# Mutating a nanobody against a 2Fe-2S ferredoxin

The target was a 2Fe-2S ferredoxin from Alphaproteobacteria.

Target sequence: MAKITFVNRDGSETVVDARDGLSVMEVAIDNDVDIEAACEGSLACATCHMVVDSDWYDKLDPPSDEEEDMLDLAFGLTRTSRLTCQIRVSGAIDGLRVKLPDE

Starting nanobody, numbered sequentially along the chain: EVQLVESGGGLVQPGRSLTLSCAASGFTVELGLMTWYRQAPGKQRELVAFILKGHTNYADSVKGRFTISRDNAKNSIYLQMNSLRPEDTALYYCAAFAYTPENPRRAYEYWGQGTQVTVSS

Predicted structure:
């Protein structure tokens, strides 16, 4: 279980209590967060890209080389960007904050 | 201008092999995410395989039978399809997610016209 905060593009927040086993992308979709998610978590696109709060970035498991290479194609990439299809819900991420990338 | 041109489709018997090709122009395949999709009649389009730099990935239904590859000198990708089954019958599309000279700061998705593969028992 983890509480996840999604910061929408207008600055509003969607706060979700998420169960283990889902990806952060799946939680976002299930709660109508405006994520494109064109590849449905297959890692065949960079549309599940979100900006991880700087307080949280280093607490997550590091991205794989594959995720890093896919992120090179993401629009609005930042130093703390991740593909949310690659982050699994667990108690270790309780309190995670992520922001939708600009446009 | 981006173009993706698939070739190599045809009618084959189950258990046989085909190689699909996709020749790209207007961008460099080495720097893009290159994907094979397929769409069978009455079904949604599904991902078959992708290649990005040194990474490859496959749908579970084709693992061990299909191999995606890239030839940077020919600016092309391939799909080697072995042990073909009737359920592999579909229109196969090459797709790219890539930067181009016209759009150097944002990647977009581009599609080929498709090549038909028919596996008839």
């Amino acid at each position: 279980m983890a509480k996840i905060t999604f910061v929408n593009r207008d600055g509003s927040e969607t706060v979700v209590d998420a169960r283990d086993g889902l990806s952060v992308m799946e939680v976002a979709i299930d709660n109508d967060v405006d994520i494109e998610a064109a590849c449905e978590g297959s890692l065949a696109c960079a549309t599940c890209h979100m900006v991880v709060d700087s307080d949280w970035y280093d607490k997550l498991d590091p991205p794989s080389d594959e995720e890093e290479d896919m992120l090179d194609l993401a629009f609005g990439l930042t130093r703390t960007s991740r593909l949310t299809c690659q982050i699994r819900v667990s108690g270790a991420i309780d309190g995670l904050r992520v922001k939708l990338p600009d446009e | 201008e981006v173009q993706l041109v698939e070739s190599g489709g045809g009618l084959v018997q189950p258990g046989r092999s085909l190689t699909l090709s996709c020749a790209a122009s207007g961008f460099t395949v080495e720097l893009g995410l290159m994907t094979w999709y397929r769409q069978a009649p009455g079904k949604q389009r599904e991902l078959v395989a992708f290649i990005l730099k040194g990474h490859t990935n496959y749908a579970d239904s084709v693992k061990g039978r299909f191999t995606i590859s890239r030839d940077n000198a020919k600016n092309s990708i391939y799909l080697q399809m072995n042990s073909l089954r009737p359920e592999d019958t579909a229109l196969y599309y090459c797709a790219a997610f890539a930067y181009t000279p016209e759009n150097p700061r944002r990647a977009y998705e581009y599609w080929g016209q498709g090549t038909q593969v028919t596996v008839s028992s």

All structures and binding outcomes here were computational predictions, and none was measured in the lab.

## 1. H55I

H55, in the nanobody's CDR2, lay against the target's acidic helical residues D65, E66 and D69, and hydrogen-bonded to D69. With isoleucine there, the variant ranked far worse than the starting design, which remained the incumbent. The complex could not be modelled reliably, but isoleucine cannot make that hydrogen bond and was probably a poor neighbour for the carboxylates.

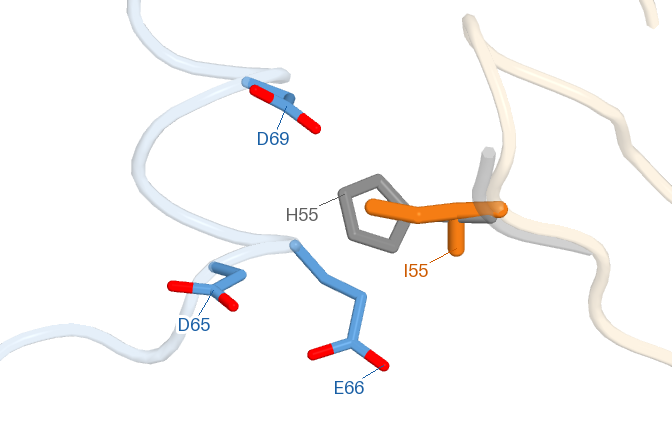
H55I, with the old side chain in gray, the new one in orange and target residues D65, E66 and D69 in blue. Dashes in these pictures mark polar contacts in a single prediction; the text counts only contacts that most of the models share.

## 2. L52D

Aspartate replaced L52, a CDR2 residue resting on target D69 and M70. The mutation was predicted to impair binding severely. No trustworthy placement of the nanobody emerged; the likely problem was a negative charge beside target D69, together with lost packing on M70.

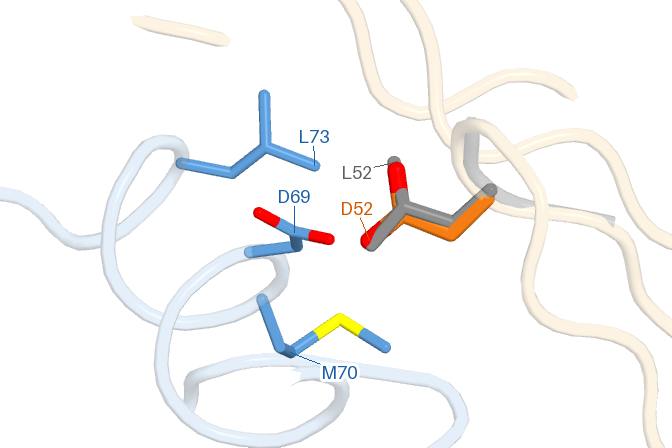
L52D, with the variant laid onto the earlier design's pose, beside target D69, M70 and L73.

## 3. H55N

This variant put asparagine in place of the histidine that spanned target D65, E66 and D69. It came out behind in the prediction. N55 touched only E66 and made no hydrogen bond to D69, although the nanobody's F97 picked up target A46 and T47. Polarity alone was apparently not enough, and histidine's reach and ring seemed to matter.

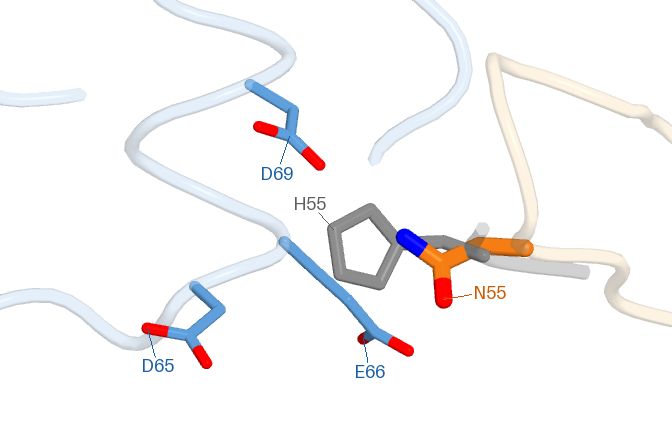
H55N beside target D65, E66 and D69.

## 4. L33S+K53R+N57R

In CDR1, L33 had leaned on target A44 and M70. In CDR2, K53 had lain against target D69 and formed salt bridges with D69 and D72, while N57 only grazed E66. With all three mutated, the modelled interface improved, and this variant became the incumbent.

S33 hydrogen-bonded to the backbone of target A44. R53 kept the salt bridges and added packing on D72. R57 reached the target loop, hydrogen-bonding to the backbone of S42 and L43, lying against L43 and pairing with E66 on the helix. The nanobody's F97 also gained contact with target A46, T47 and M70. Better anchoring on the loop plausibly helped, but the mutations arrived together and none could be credited alone.

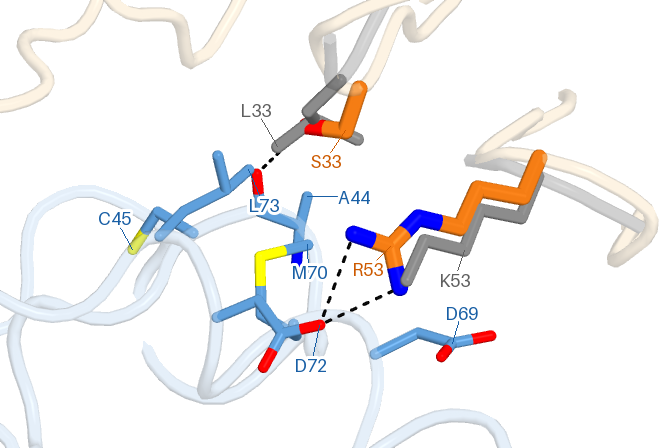
K53R and L33S among target A44, C45, D69, M70, D72 and L73.

## 5. S33Y

The nanobody's new serine, bonded to the backbone of target A44, was exchanged for tyrosine. This variant was expected to be a much weaker binder than the incumbent. Its binding geometry was too uncertain to interpret, though a site that had accepted leucine and serine may have lacked room for a rigid aromatic ring.

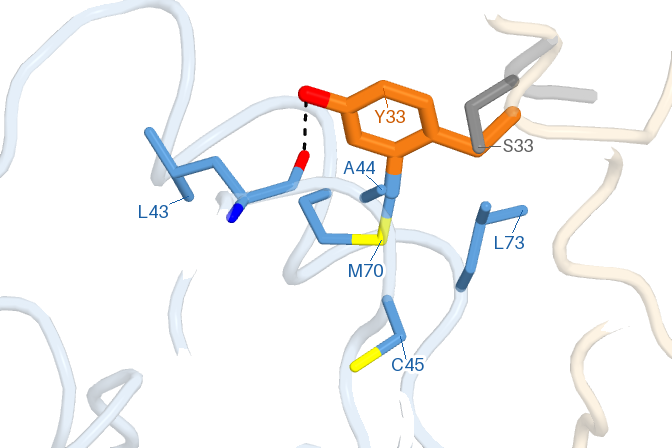
S33Y with target L43, A44, C45, M70 and L73.

## 6. R57Y

Tyrosine took the place of R57, which held the backbone of target S42 and L43 and formed a salt bridge with E66. The modelled interface deteriorated. Y57 found no lasting partner, and the nanobody's F50 moved from target E66 and M70 to L43. H55 lost its packing on target D69, while S33 gained target M70 and nanobody L47 gained target S42. Those gains apparently could not replace arginine's polar contacts.

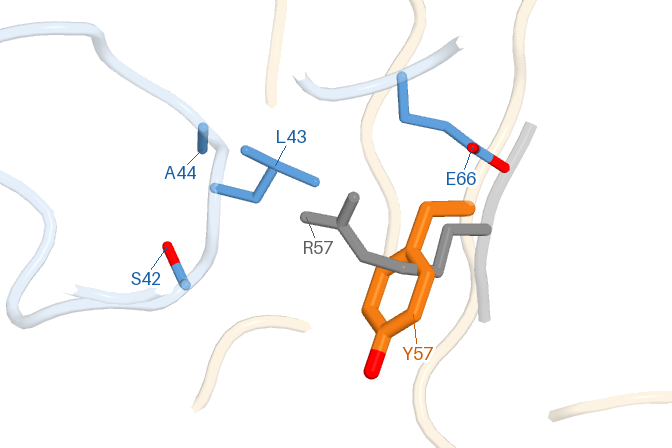
R57Y near target S42, L43, A44 and E66.

## 7. R57H

The same arginine, bridging the target's S42 and L43 to E66, was changed to histidine. The variant ranked worse. H57 had no consistent contact with the target, and nanobody F50 again traded target E66 and M70 for L43. Histidine can donate hydrogen bonds, but it was probably too short to deliver them to this loop.

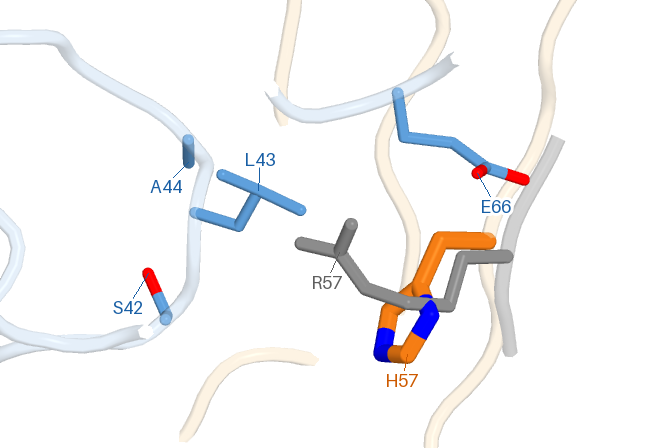
R57H near target S42, L43, A44 and E66.

## 8. R106L

In CDR3, R106 lay against target F75 and was mutated to leucine. This was predicted to impair binding. L106 still touched F75, so the contacts did not explain the result. One possibility is that the aromatic ring preferred a flat, positively charged guanidinium group to a purely aliphatic neighbour.

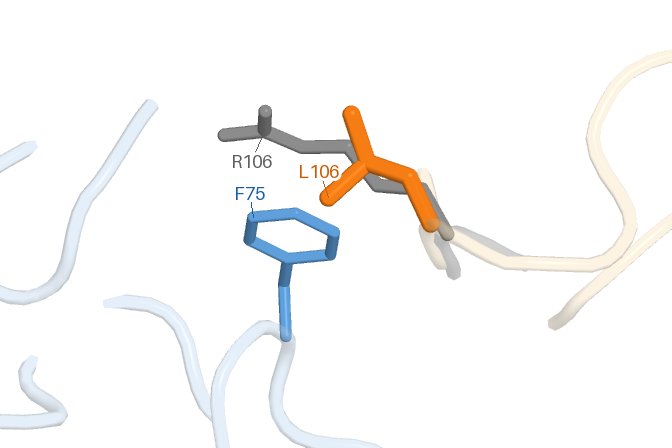
R106L beside target F75.

## 9. R105K

The adjacent CDR3 residue, R105, only brushed target F75 and was replaced by lysine. The variant ranked about level with the incumbent and was not carried forward. K105 made the same glancing contact, as one might expect when charge is conserved at the edge of an interface.

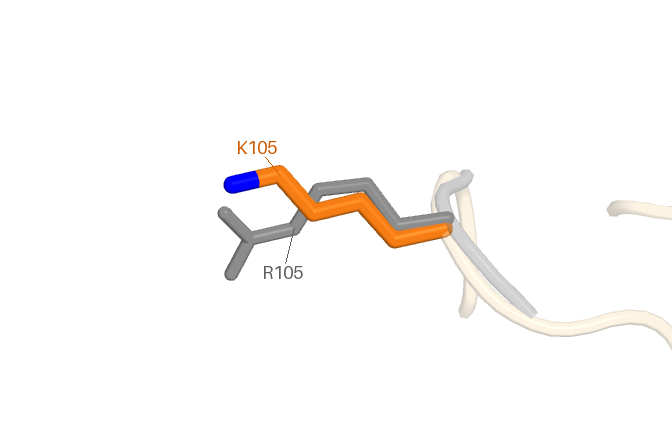
R105K, with no target residue close enough to be drawn.

## 10. F97M

Methionine was substituted for F97, the CDR3 ring nestled among target C45, A46, T47, M70 and L73. The variant was expected to be a weaker binder. M97 retained C45, A46 and L73 but lost T47 and M70, while nanobody A107 settled against target L73. A slimmer, flexible chain presumably filled the space between loop and helix less completely.

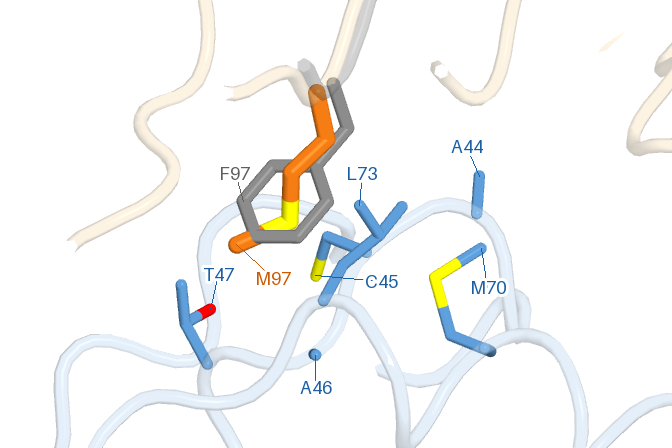
F97M among target A44, C45, A46, T47, M70 and L73.

## 11. R53K+R57N+Y108R

Two CDR2 arginines reverted to their starting identities: R53, paired with target D69 and D72, and R57, engaged with S42, L43 and E66. Y108 in CDR3, which had no stable target contact, became arginine. The combination came out behind in the prediction.

K53 kept the salt bridges but no longer packed on D72, neither N57 nor R108 engaged the target steadily, and nanobody F50 lost target E66. Losing the grip on the loop would fit the other results at position 57, although this variant did not separate the three effects.

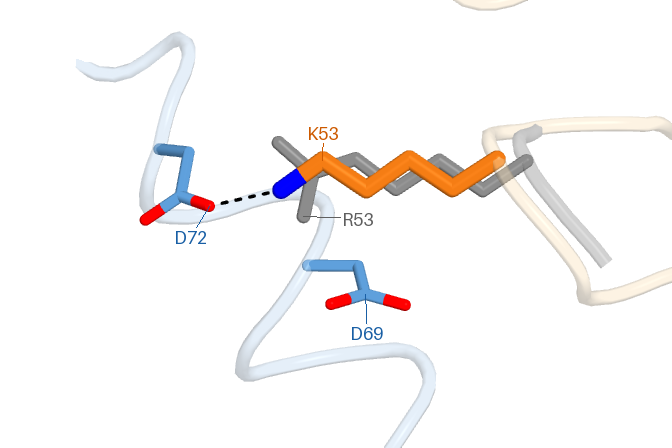
R53K beside target D69 and D72.

## 12. Y99F

Y99 in CDR3 rested on target L73 and hydrogen-bonded to the backbone of D72; phenylalanine removed just its hydroxyl. The mutation was predicted to improve binding and joined the incumbent. F99 stayed on L73 without the hydrogen bond, so no new contact accounted for the gain. Perhaps that bond had not repaid the cost of taking the hydroxyl out of water.

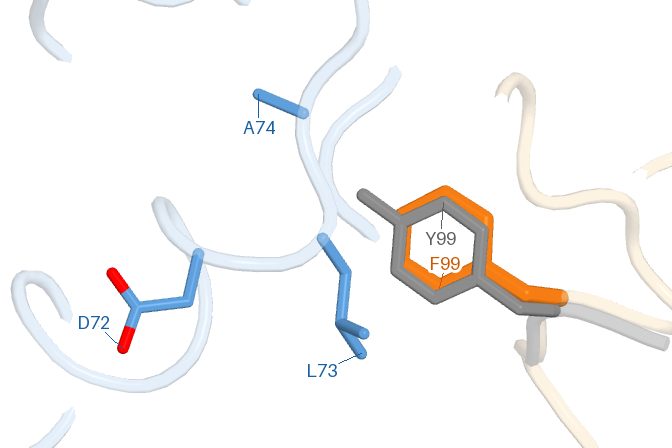
Y99F with target D72, L73 and A74.

## 13. L52Q

Glutamine replaced the CDR2 leucine lying on target D69 and M70. The variant came out ahead in the prediction and became the incumbent. Q52 preserved that packing and added hydrogen bonds to the backbone of both residues, although nanobody R57 lost its salt bridge with target E66. Longer than aspartate and uncharged, glutamine could probably satisfy the backbone without being repelled by the acidic helix.

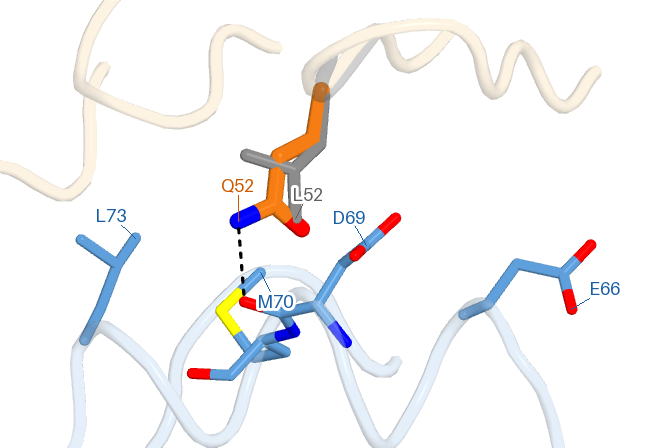
L52Q with target E66, D69, M70 and L73.

## 14. A107V

A107 in CDR3, in only marginal contact with target L73, was enlarged to valine. The modelled interface deteriorated sharply. V107 lay against target E36, A38 and T47, with a backbone hydrogen bond to E36. Such different neighbours suggested that the branched side chain did not fit the existing arrangement and that the binding geometry had shifted to a less favorable one.

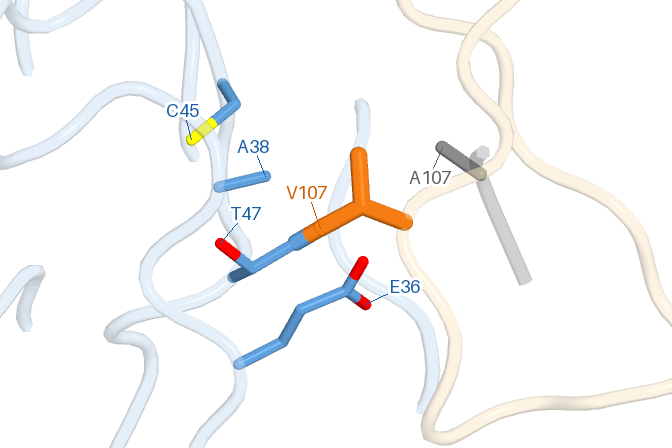
A107V, with the old binder laid onto the new pose, near target E36, A38, C45 and T47.

## 15. F97I

Isoleucine was tried in place of the CDR3 phenylalanine that contacted target C45, A46, T47, M70 and L73. This variant ranked far worse. I97 reached only C45 and L73. Elsewhere, S33 lost its bond to target A44, H55 its packing on target D69 and nanobody E109 its contact with target A38, while A107 gained target L73. As with methionine, hydrophobicity alone seemed insufficient, and the shorter, branched shape appeared to unsettle the wider interface.

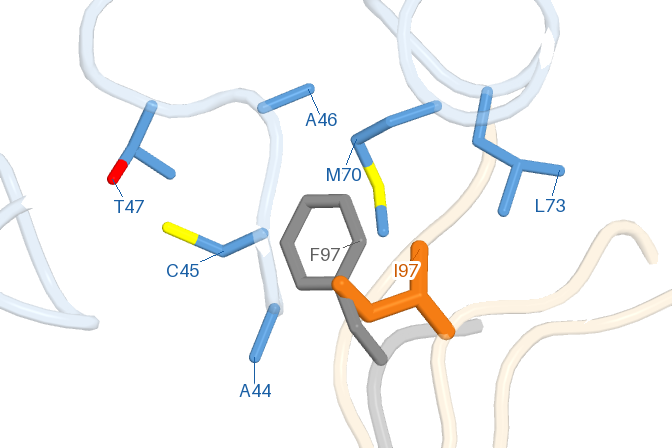
F97I among target A44, C45, A46, T47, M70 and L73.

## 16. F50M+Q52Y+R53Y

Three CDR2 residues changed together. F50 had sat on target A44 and M70, Q52 had bonded to the backbone of D69 and M70, and R53 had formed salt bridges with D69 and D72. The result was expected to be a far weaker binder, and no dependable model of the complex was obtained. Lost charge pairing and crowding by adjacent tyrosines were plausible causes, but the blame could not be assigned to one mutation.

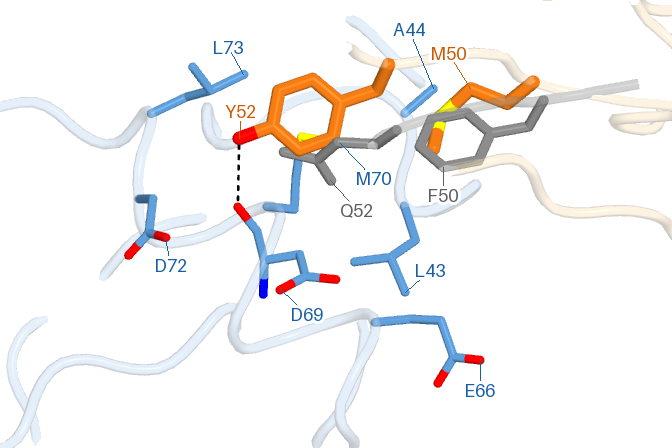
Q52Y and F50M with target L43, A44, E66, D69, M70, D72 and L73.

## 17. R57W

Nanobody R57, which still lay on target L43 and bonded to the backbone of S42 and L43, was mutated to tryptophan. The variant came out far behind in the prediction. W57 made no persistent contact, and nanobody F50 slipped from target M70 to L43. Bulk apparently could not stand in for hydrogen-bond donors at the end of a long, flexible chain.

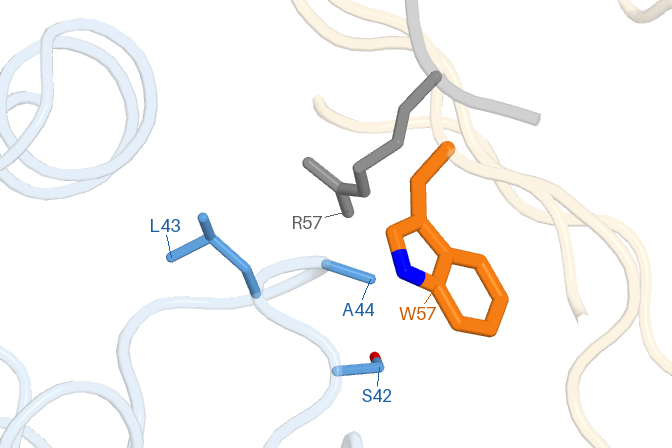
R57W near target S42, L43 and A44.

## 18. L31F

L31 in CDR1, which just skimmed target L73, became phenylalanine. Predicted binding was essentially unchanged, and the incumbent stayed. F31 was equally peripheral to L73, so the larger side chain seemed to have little to gain or disturb.

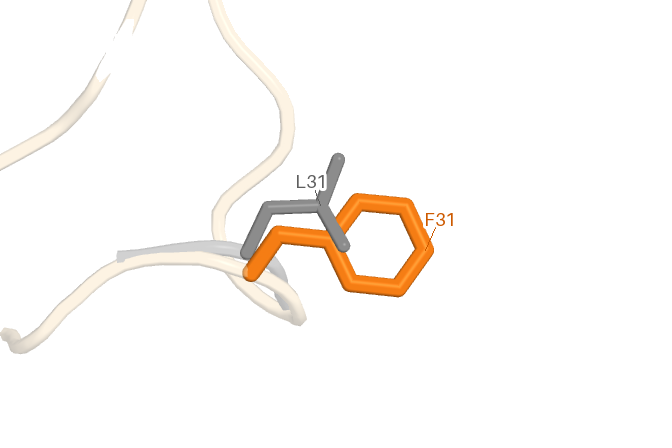
L31F, with no target residue near enough to be drawn.

## 19. R57M

Methionine, long and flexible but uncharged, replaced the CDR2 arginine bonded to the backbone of target S42 and L43. It was predicted to impair binding greatly. M57 made only a faint contact with S42. Since the incumbent already lacked the salt bridge to target E66, the loss pointed to arginine's backbone hydrogen bonds and its packing on L43.

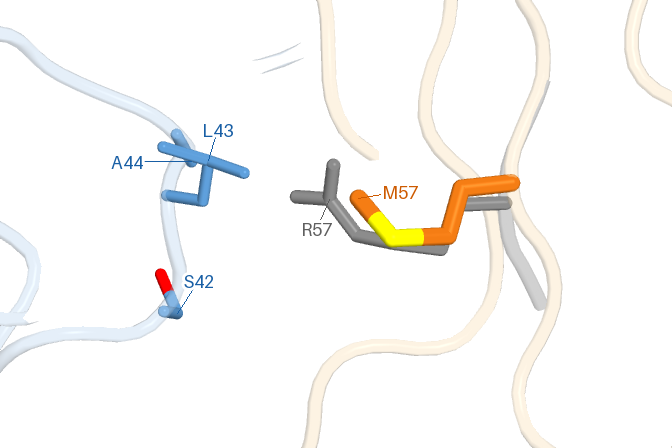
R57M near target S42, L43 and A44.

## The best design and what the target wants

The best design was variant 13, carrying L33S+L52Q+K53R+N57R+Y99F. It ranked far better than the starting nanobody, and its interface was predicted with confidence.

Final sequence: EVQLVESGGGLVQPGRSLTLSCAASGFTVELGSMTWYRQAPGKQRELVAFIQRGHTRYADSVKGRFTISRDNAKNSIYLQMNSLRPEDTALYYCAAFAFTPENPRRAYEYWGQGTQVTVSS

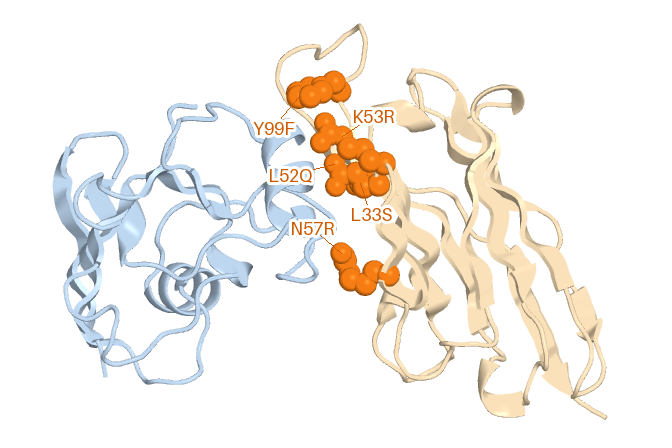
The whole final complex, with the target in pale blue, the nanobody in pale orange and the side chains that differ from the start as orange spheres.

Along the target's acidic helix, the predictions favored neutral or positive hydrogen-bond donors from CDR2: glutamine at 52 for the backbone of D69 and M70, a basic residue at 53 for D69 and D72, and histidine at 55 against D65, E66 and D69. On the target's loop, they favored arginine at 57 for the backbone of S42 and L43, accompanied by a small serine at 33 for the backbone of A44.

Between loop and helix, the preferred packing was aromatic. Nanobody F97 spanned target C45, A46, T47, M70 and L73, with F50 on target A44 and M70 and F99, preferred over tyrosine, on L73. At the rim, arginine at 106 suited target F75 better than leucine did, and nanobody E109 rested on target A38.

The predictions argued against an acid at nanobody position 52, isoleucine or asparagine at 55, a large ring at 33, non-aromatic replacements at 97, valine at 107 and every substitute tried for R57. The conservative mutations at 31 and 105, which scarcely reached the target, made no appreciable difference.